Client: What surface does this minibinder cover on its target, a MarR family transcriptional regulator?

Consultant: A largely helical one, with hydrophobic patches bordered by polar and charged side chains. Structures and outcomes here are all computed predictions, not measurements.

Client: The target sequence is: MSSVHHEPDPHETAPSRGTEAASHPRDAFRSAPGFELLFLLQKFTTEADRYAETVRRKHGLARNDVHALNAVMEAERQGETTTPGALRERLVLSSAAMTTVIDRLEASGHLERRHSSEDRRQIEVTPTPSARETGREMFDPMVRHMLPVLADYTPQQLEFLAGIMNRLTQAIAEAREELQRS

The starting binder is: DLGDYPWFFLESPQGILYFVLYLAALMSGDPEVLKLVEEFLEKASKAKNDDEKNKAFSEYLEKKKKYRSS

Here is the predicted structure of the unmutated complex.
């Protein structure tokens, strides 16, 4: 278990030191269980966003490229076809912007335009095997670093964590909705 | 052998959180949990926005909790 053991930051576990008063209002937060958890969740969210941005940059993918590939790959998994028009409506893009995304993804080998087998006038877009390989490259570093961490915990511990994360996510969404009403 | 992850996991920081929790579910090796995960993925892949994905995940967690408690 030593590989997952963390020494808390001085702000998270407060040893008796006379100079900590300026860092955090210690008395105000002692009765607020999980305060350190919220700071750690912010750090997690920041790193997750940086990872997603880094992986997009490394593969030359714009945000809409990833959204488009996700939609096309999901349709294929469901046995459904995708047209540029349907994709444009789903992504809420202009016709010109959608064409630019599809052109870029075809040029990079991630999408392929094909004539429909049911209507030769209709164009369909499908993902290529290269898109699958790019996806593997985008996920491999995260899997490689995450699996050893997760392996140190029981399924019950991981389920407890999932429950907490879900409830906190719901609380943030409710807070956002309150602001949107005001 | 798990290189076919849905790319919606990379669309947002919340997606990456779902990916970590998805990996944890896969590591359980429980066929019933895996079936519930597949149901979640189908709903999440069809979701129009993050709120729908969050709802699908919450439903998955509730179904898993009920399965574990029975």
């Amino acid at each position: 278990m030593s590989s997952v053991h963390h020494e808390p930051d001085p702000h998270e576990t407060a040893p008796s030191r006379g100079t900590e008063a300026a860092s955090h209002p210690r008395d105000a937060f002692r009765s607020a269980p999980g305060f350190e958890l919220l700071f750690l969740l912010q750090k997690f969210t920041t790193e997750a966003d940086r990872y997603a941005e880094t992986v997009r940059r490394k593969h030359g993918l714009a945000r809409n490229d990833v959204h488009a590939l996700n939609a096309v790959m999901e349709a294929e998994r469901q046995g459904e076809t995708t047209t540029p028009g349907a994709l444009r409506e789903r992504l809420v893009l202009s016709s010109a912007a959608m064409t630019t995304v599809i052109d870029r993804l075809e040029a990079s080998g991630h999408l392929e335009r094909r004539h429909s087998s049911e209507d030769r006038r209709q164009i369909e877009v499908t993902p290529t095997p290269s898109a699958r390989e790019t996806g593997r490259e985008m996920f491999d570093p995260m899997v490689r670093h995450m699996l050893p961490v997760l392996a140190d915990y029981t399924p019950q511990q991981l389920e407890f964590l999932a429950g907490i994360m879900n409830r906190l996510t719901q609380a943030i969404a409710e807070a956002r909705e309150e602001l949107q009403r005001s | 052998d798990l290189g076919d992850y849905p790319w919606f996991f990379l669309e947002s920081p919340q997606g990456i959180l779902y990916f970590v929790l998805y990996l944890a579910a896969l590591m359980s090796g429980d066929p019933e949990v895996l079936k519930l995960v597949e149901e979640f993925l189908e709903k999440a892949s069809k979701a129009k926005n993050d709120d729908e994905k969050n709802k699908a995940f919450s439903e998955y967690l509730e179904k898993k909790k009920k399965y574990r408690s029975s």

In the first round, would glutamate in place of Gly3, leucine in place of Phe8, proline in place of Ile16 and isoleucine in place of Val20 hurt binding?

Consultant: Yes, they are predicted to hurt badly. Ile16 originally meets target Ala48 and Met142, and Val20 meets target Met146 and Leu150, but the variant cannot be placed reliably. Proline may disrupt the binder's second helix, though no edit is isolated.

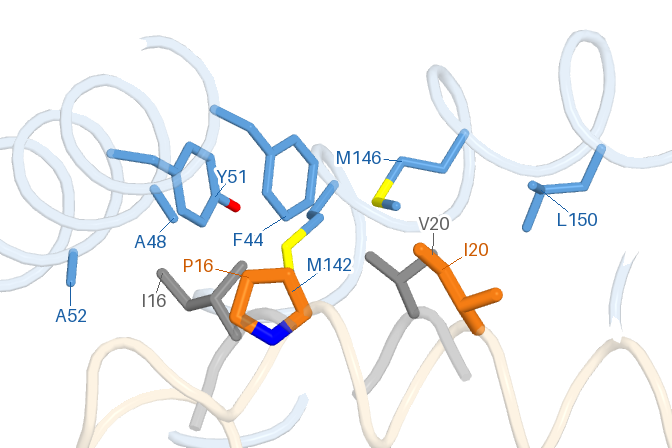
Proline replacing Ile16 and isoleucine replacing Val20 near target Met142 and Met146, with old side chains gray, new ones orange and target residues blue. Each close-up shows one of several predicted models, with close polar atoms joined by dashes; the text goes by what most predictions agree on, which may be fewer bonds.

Client: Which way does affinity shift with asparagine in place of Pro13 and tyrosine in place of Leu41?

Consultant: Sharply downward, by prediction, with no dependable bound arrangement. Pro13 rests against target Thr45 and Asp49, while Leu41 has no steady partner. Either a loosened loop or a disturbed fold could be responsible.

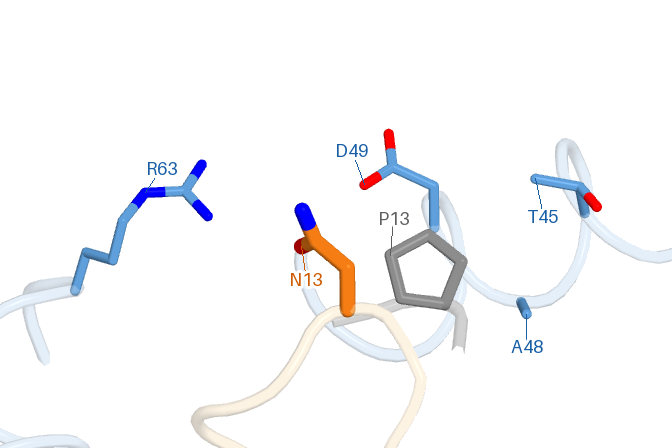
Asparagine replacing Pro13, overlaid on the earlier pose near target Thr45 and Asp49.

Client: How is binding affected by serine in place of Gly3, arginine in place of Lys46, alanine in place of Lys63 and tyrosine in place of Arg68?

Consultant: Positively, in the prediction, so this becomes the parent sequence, the base for further edits. Ser3 gains a backbone hydrogen bond with target Arg132, and position 46 shifts from target Gln78 to Glu74. Position 63 has no steady contact, and position 68 loses its salt bridge to target Glu159. The credit belongs to the set.

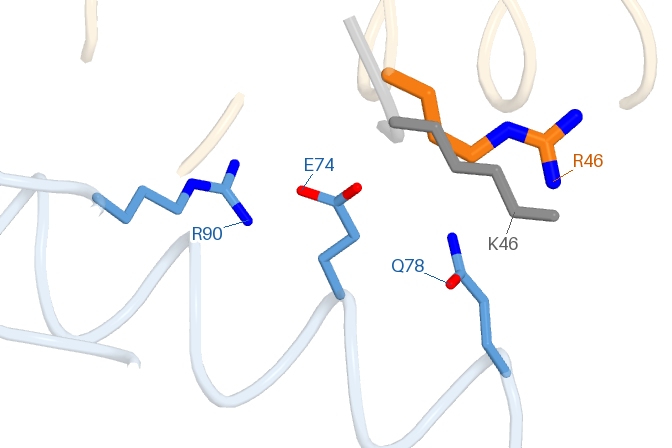
Arginine replacing Lys46, near target Glu74 and Gln78.

Client: Would isoleucine in place of Phe8 and leucine in place of Phe19 hurt?

Consultant: Yes, a large loss is predicted, and no convincing pose emerges. Phe8 has a backbone hydrogen bond with target Asn70, and Phe19 nestles against target Phe139, Met142 and Val143. Leucine may fill that hydrophobic patch poorly, but either edit could matter.

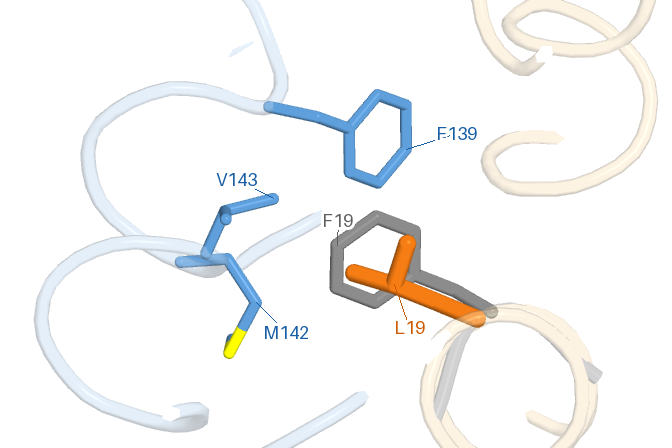
Leucine replacing Phe19, near target Phe139, Met142 and Val143.

Client: Where does affinity go with asparagine in place of Ala24 and tyrosine in place of the binder's Leu61?

Consultant: Neither up nor down appreciably, as modelled, so the parent sequence stays. Position 24 still only grazes the target. Tyr61 sits more fully against target Asn166, apparently to little benefit.

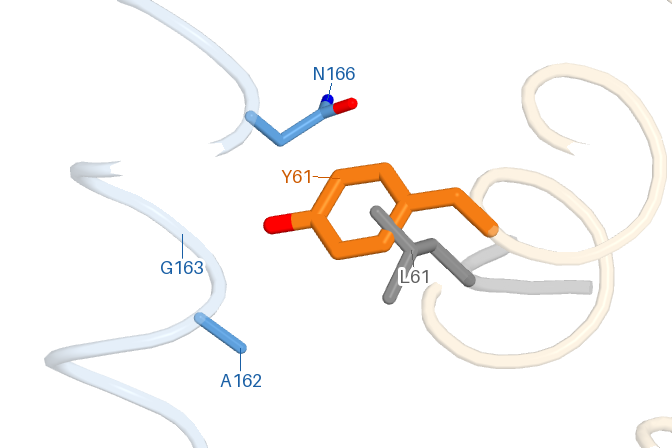
Tyrosine replacing binder Leu61, near target Ala162 and Asn166.

Client: How does binding respond to glycine in place of Ser3, leucine in place of Phe8, and lysines in place of Glu42 and Arg46?

Consultant: Negatively, the prediction says. Position 3 loses its backbone hydrogen bond with target Arg132, and the charge reversal at 42 removes a salt bridge to target Arg77. Those losses may outweigh the contacts Leu8 and Lys46 add with target Asn70 and Glu74.

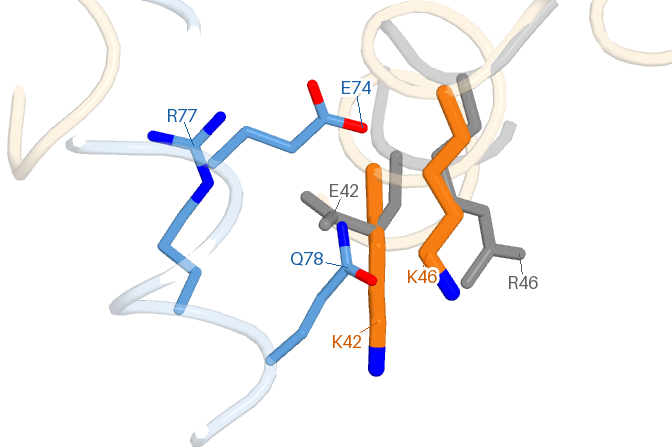
Lysines replacing Arg46 and Glu42, near target Glu74, Arg77 and Gln78.

Client: Would alanine in place of Pro6 hurt how the binder sticks?

Consultant: No, it is predicted to help greatly, and it joins the parent sequence. Both residues lie against target Gly135 and Phe139. Nearby, binder Ser3 and Phe8 gain packing, while Leu10 trades target Phe139 for Val66. Alanine plausibly lets the first helix settle better than rigid proline does.

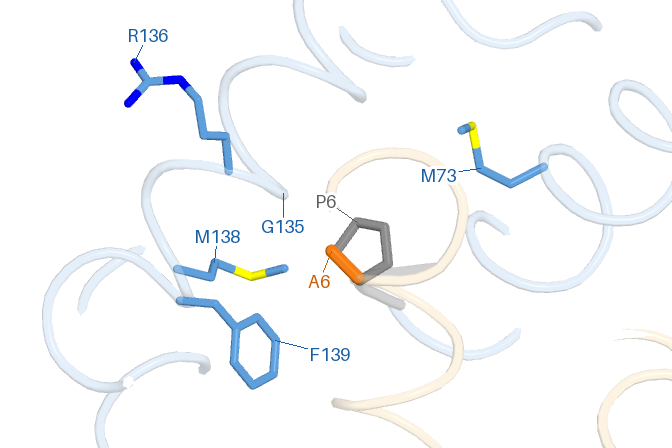
Alanine replacing Pro6, near target Gly135 and Phe139.

Client: Predict the shift in affinity with isoleucine in place of Leu2 and alanine in place of Glu11.

Consultant: Upward; affinity is expected to rise, and both edits are kept. Position 2 remains peripheral. Ala11 gives up glutamate's hydrogen bonds to target His67 and Asn70, retaining only contact with Asn70. Perhaps those bonds do not repay partly burying a charge, though this round cannot separate the edits.

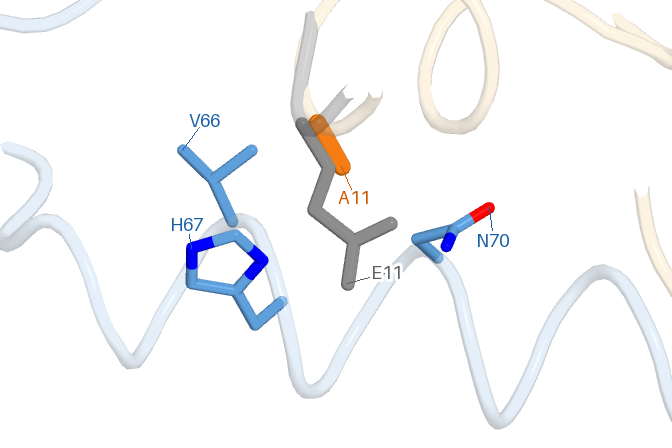
Alanine replacing Glu11, near target Val66, His67 and Asn70.

Client: How is binding affected by isoleucine in place of Phe19?

Consultant: Very negatively, as computed. Phe19 spans target Phe139, Met142, Val143 and Met146, whereas isoleucine reaches only Phe139. Binder Val20 also loses target Met146 and Leu150. This lone edit suggests the patch needs the ring's reach as well as its hydrophobicity.

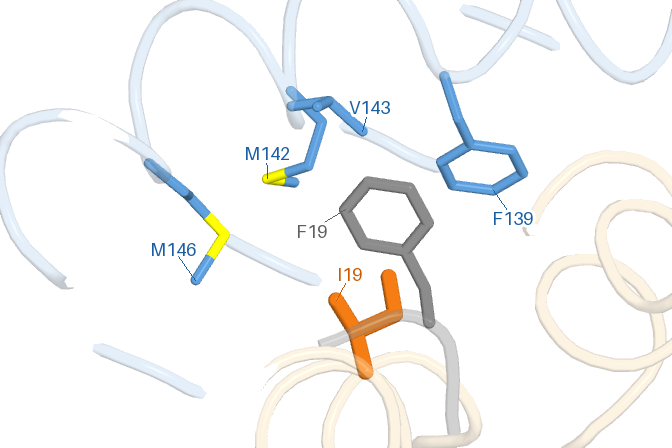
Isoleucine replacing Phe19, near target Phe139, Met142, Val143 and Met146.

Client: Would phenylalanines in place of Ser3 and Asp4, tyrosine in place of Phe19 and alanine in place of Leu23 hurt?

Consultant: Yes, predicted binding falls steeply. The new phenylalanines touch target arginines but forfeit a hydrogen bond to Arg136 and a salt bridge to Arg132. Tyr19 loses target Met142 and Met146, and Ala23 loses target Met146, Leu147 and Leu150. Polar and hydrophobic losses may both contribute.

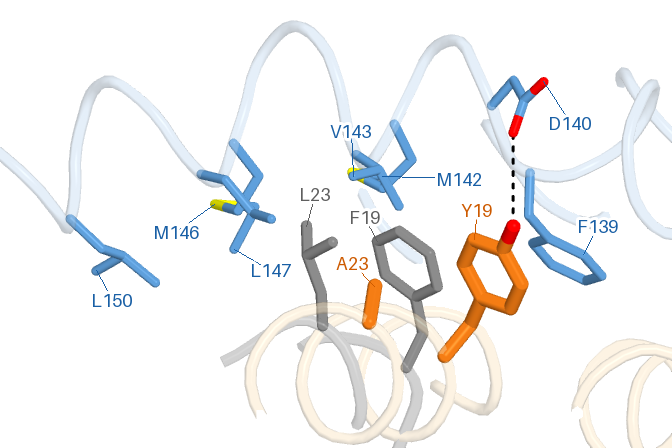
Tyrosine replacing Phe19 and alanine replacing Leu23, near target Val143, Met146 and Leu150.

Client: Which direction does affinity take with tyrosine in place of Phe8 and leucine in place of Phe9?

Consultant: Downward; a large drop is expected. The edited sites do not explain it, since Tyr8 keeps target Asn70 and Leu9 keeps target Phe139. Farther away, binder Phe19 and Val20 lose target Met146, hinting that the second helix shifts.

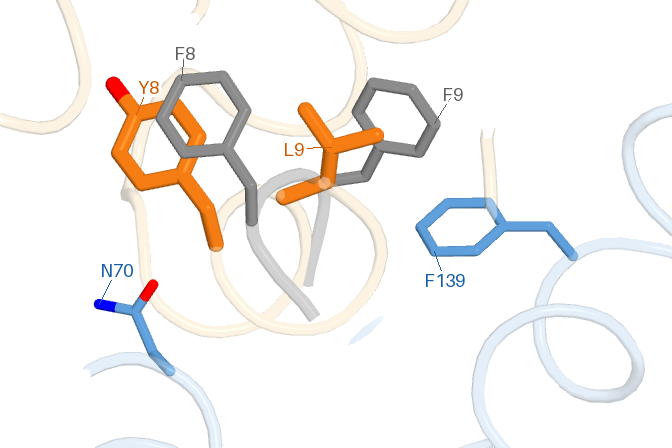
Tyrosine replacing Phe8 and leucine replacing Phe9, near target Asn70 and Phe139.

Client: What does phenylalanine in place of Ala6 do to binding?

Consultant: It weakens it, in the model. The ring adds contact with target Arg136, but binder Leu10 leaves target Val55 and Val66 for Phe139. Bulk facing target Gly135 may nudge the helix out of position.

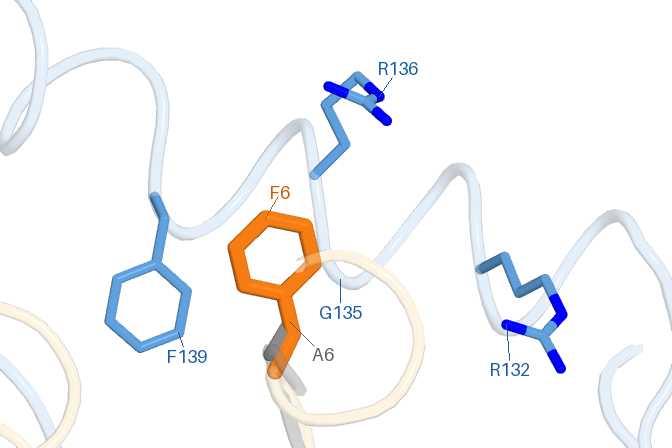
Phenylalanine replacing Ala6, near target Gly135, Arg136 and Phe139.

Client: On the present parent sequence, would glycine in place of Ser3, leucine in place of Phe8, and lysines in place of Glu42 and Arg46 hurt?

Consultant: No, no real effect is predicted, and they are not kept. The hydrogen bond to target Arg136 and salt bridge to target Arg77 disappear, so contacts do not explain the tolerance. The same edits are unfavorable in round six, suggesting their cost depends on the surrounding sequence.

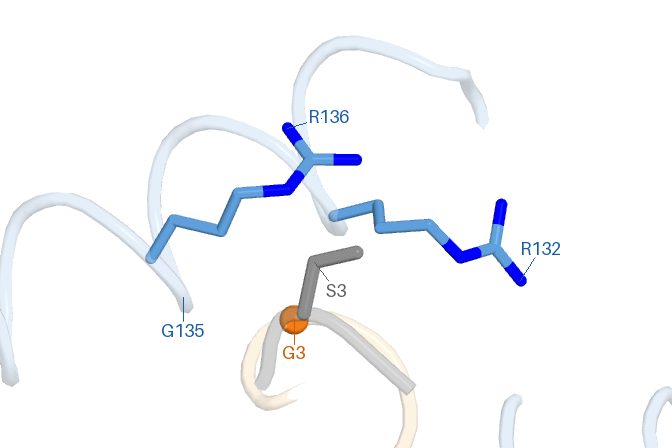
Glycine replacing Ser3, near target Arg132, Gly135 and Arg136.

Client: Which way does affinity move with alanine in place of Val20 and arginine in place of Glu42?

Consultant: Downward, by prediction. Val20 touches target Met146 and Leu150, while alanine only brushes Met146, and Arg42 loses the salt bridge to target Arg77. Since the previous round tolerates losing that bridge, the shortened hydrophobic side chain is the likelier cause.

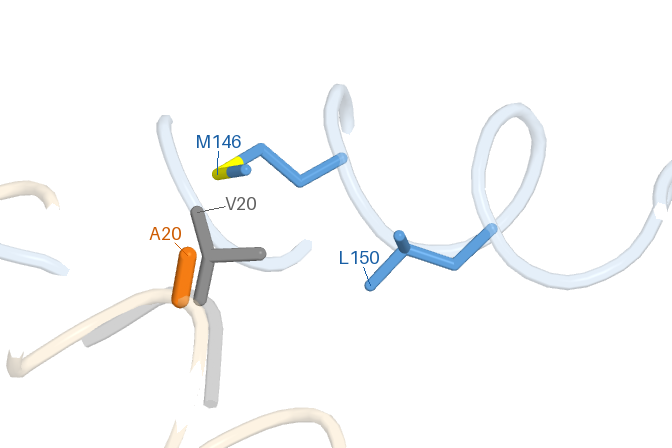
Alanine replacing Val20, near target Met146 and Leu150.

Client: How is binding affected by asparagines in place of Asp4 and Ser45?

Consultant: It isn't, really, as modelled, so neither is kept. Asn4 exchanges a salt bridge with target Arg132 for a hydrogen bond, and Asn45 gains hydrogen bonds to target Asn70 and Glu74. Gains and losses may cancel.

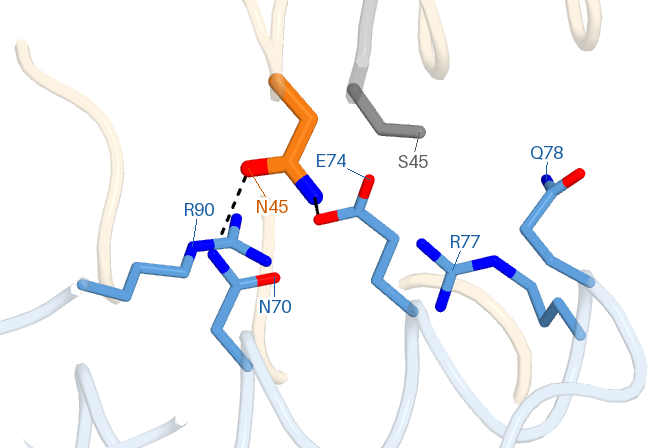
Asparagine replacing Ser45, near target Asn70 and Glu74.

Client: Which design comes out best?

Consultant: The one from round eight, predicted to bind far better than the start: DISDYAWFFLASPQGILYFVLYLAALMSGDPEVLKLVEEFLEKASRAKNDDEKNKAFSEYLEAKKKYYSS

It carries Ile2, Ser3, Ala6, Ala11, Arg46, Ala63 and Tyr68, and its interface is modelled with confidence.

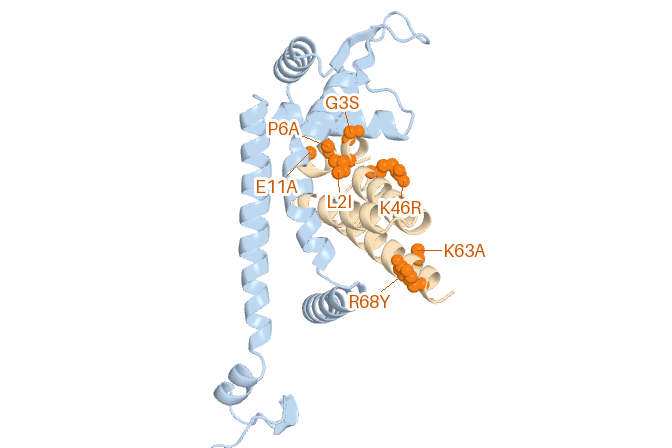
The final complex, with the target pale blue, the binder pale orange and side chains that differ from the start as orange spheres.

Client: What does this target want from a binder?

Consultant: The predictions favor a hydrophobic face built from two helices. On the binder's second helix, Phe19, flanked by Ile16, Val20, Leu23 and Met27, covers the target's stretch from Phe139 to Ala151. On the first, Trp7 and Leu10 meet target Val66 and Met138, although no round varies them. Small alanine is favored at position 6 and, alongside Ile2, at 11. Polar Ser3, Asp4 and Glu42 complement the target's arginines but seem more negotiable.

The predictions argue against proline or a bulky ring at 6 and isoleucine at 19. From combined edits, they also caution against shrinking 20 or 23, putting proline in the second helix, or changing Phe8 and Phe9 together.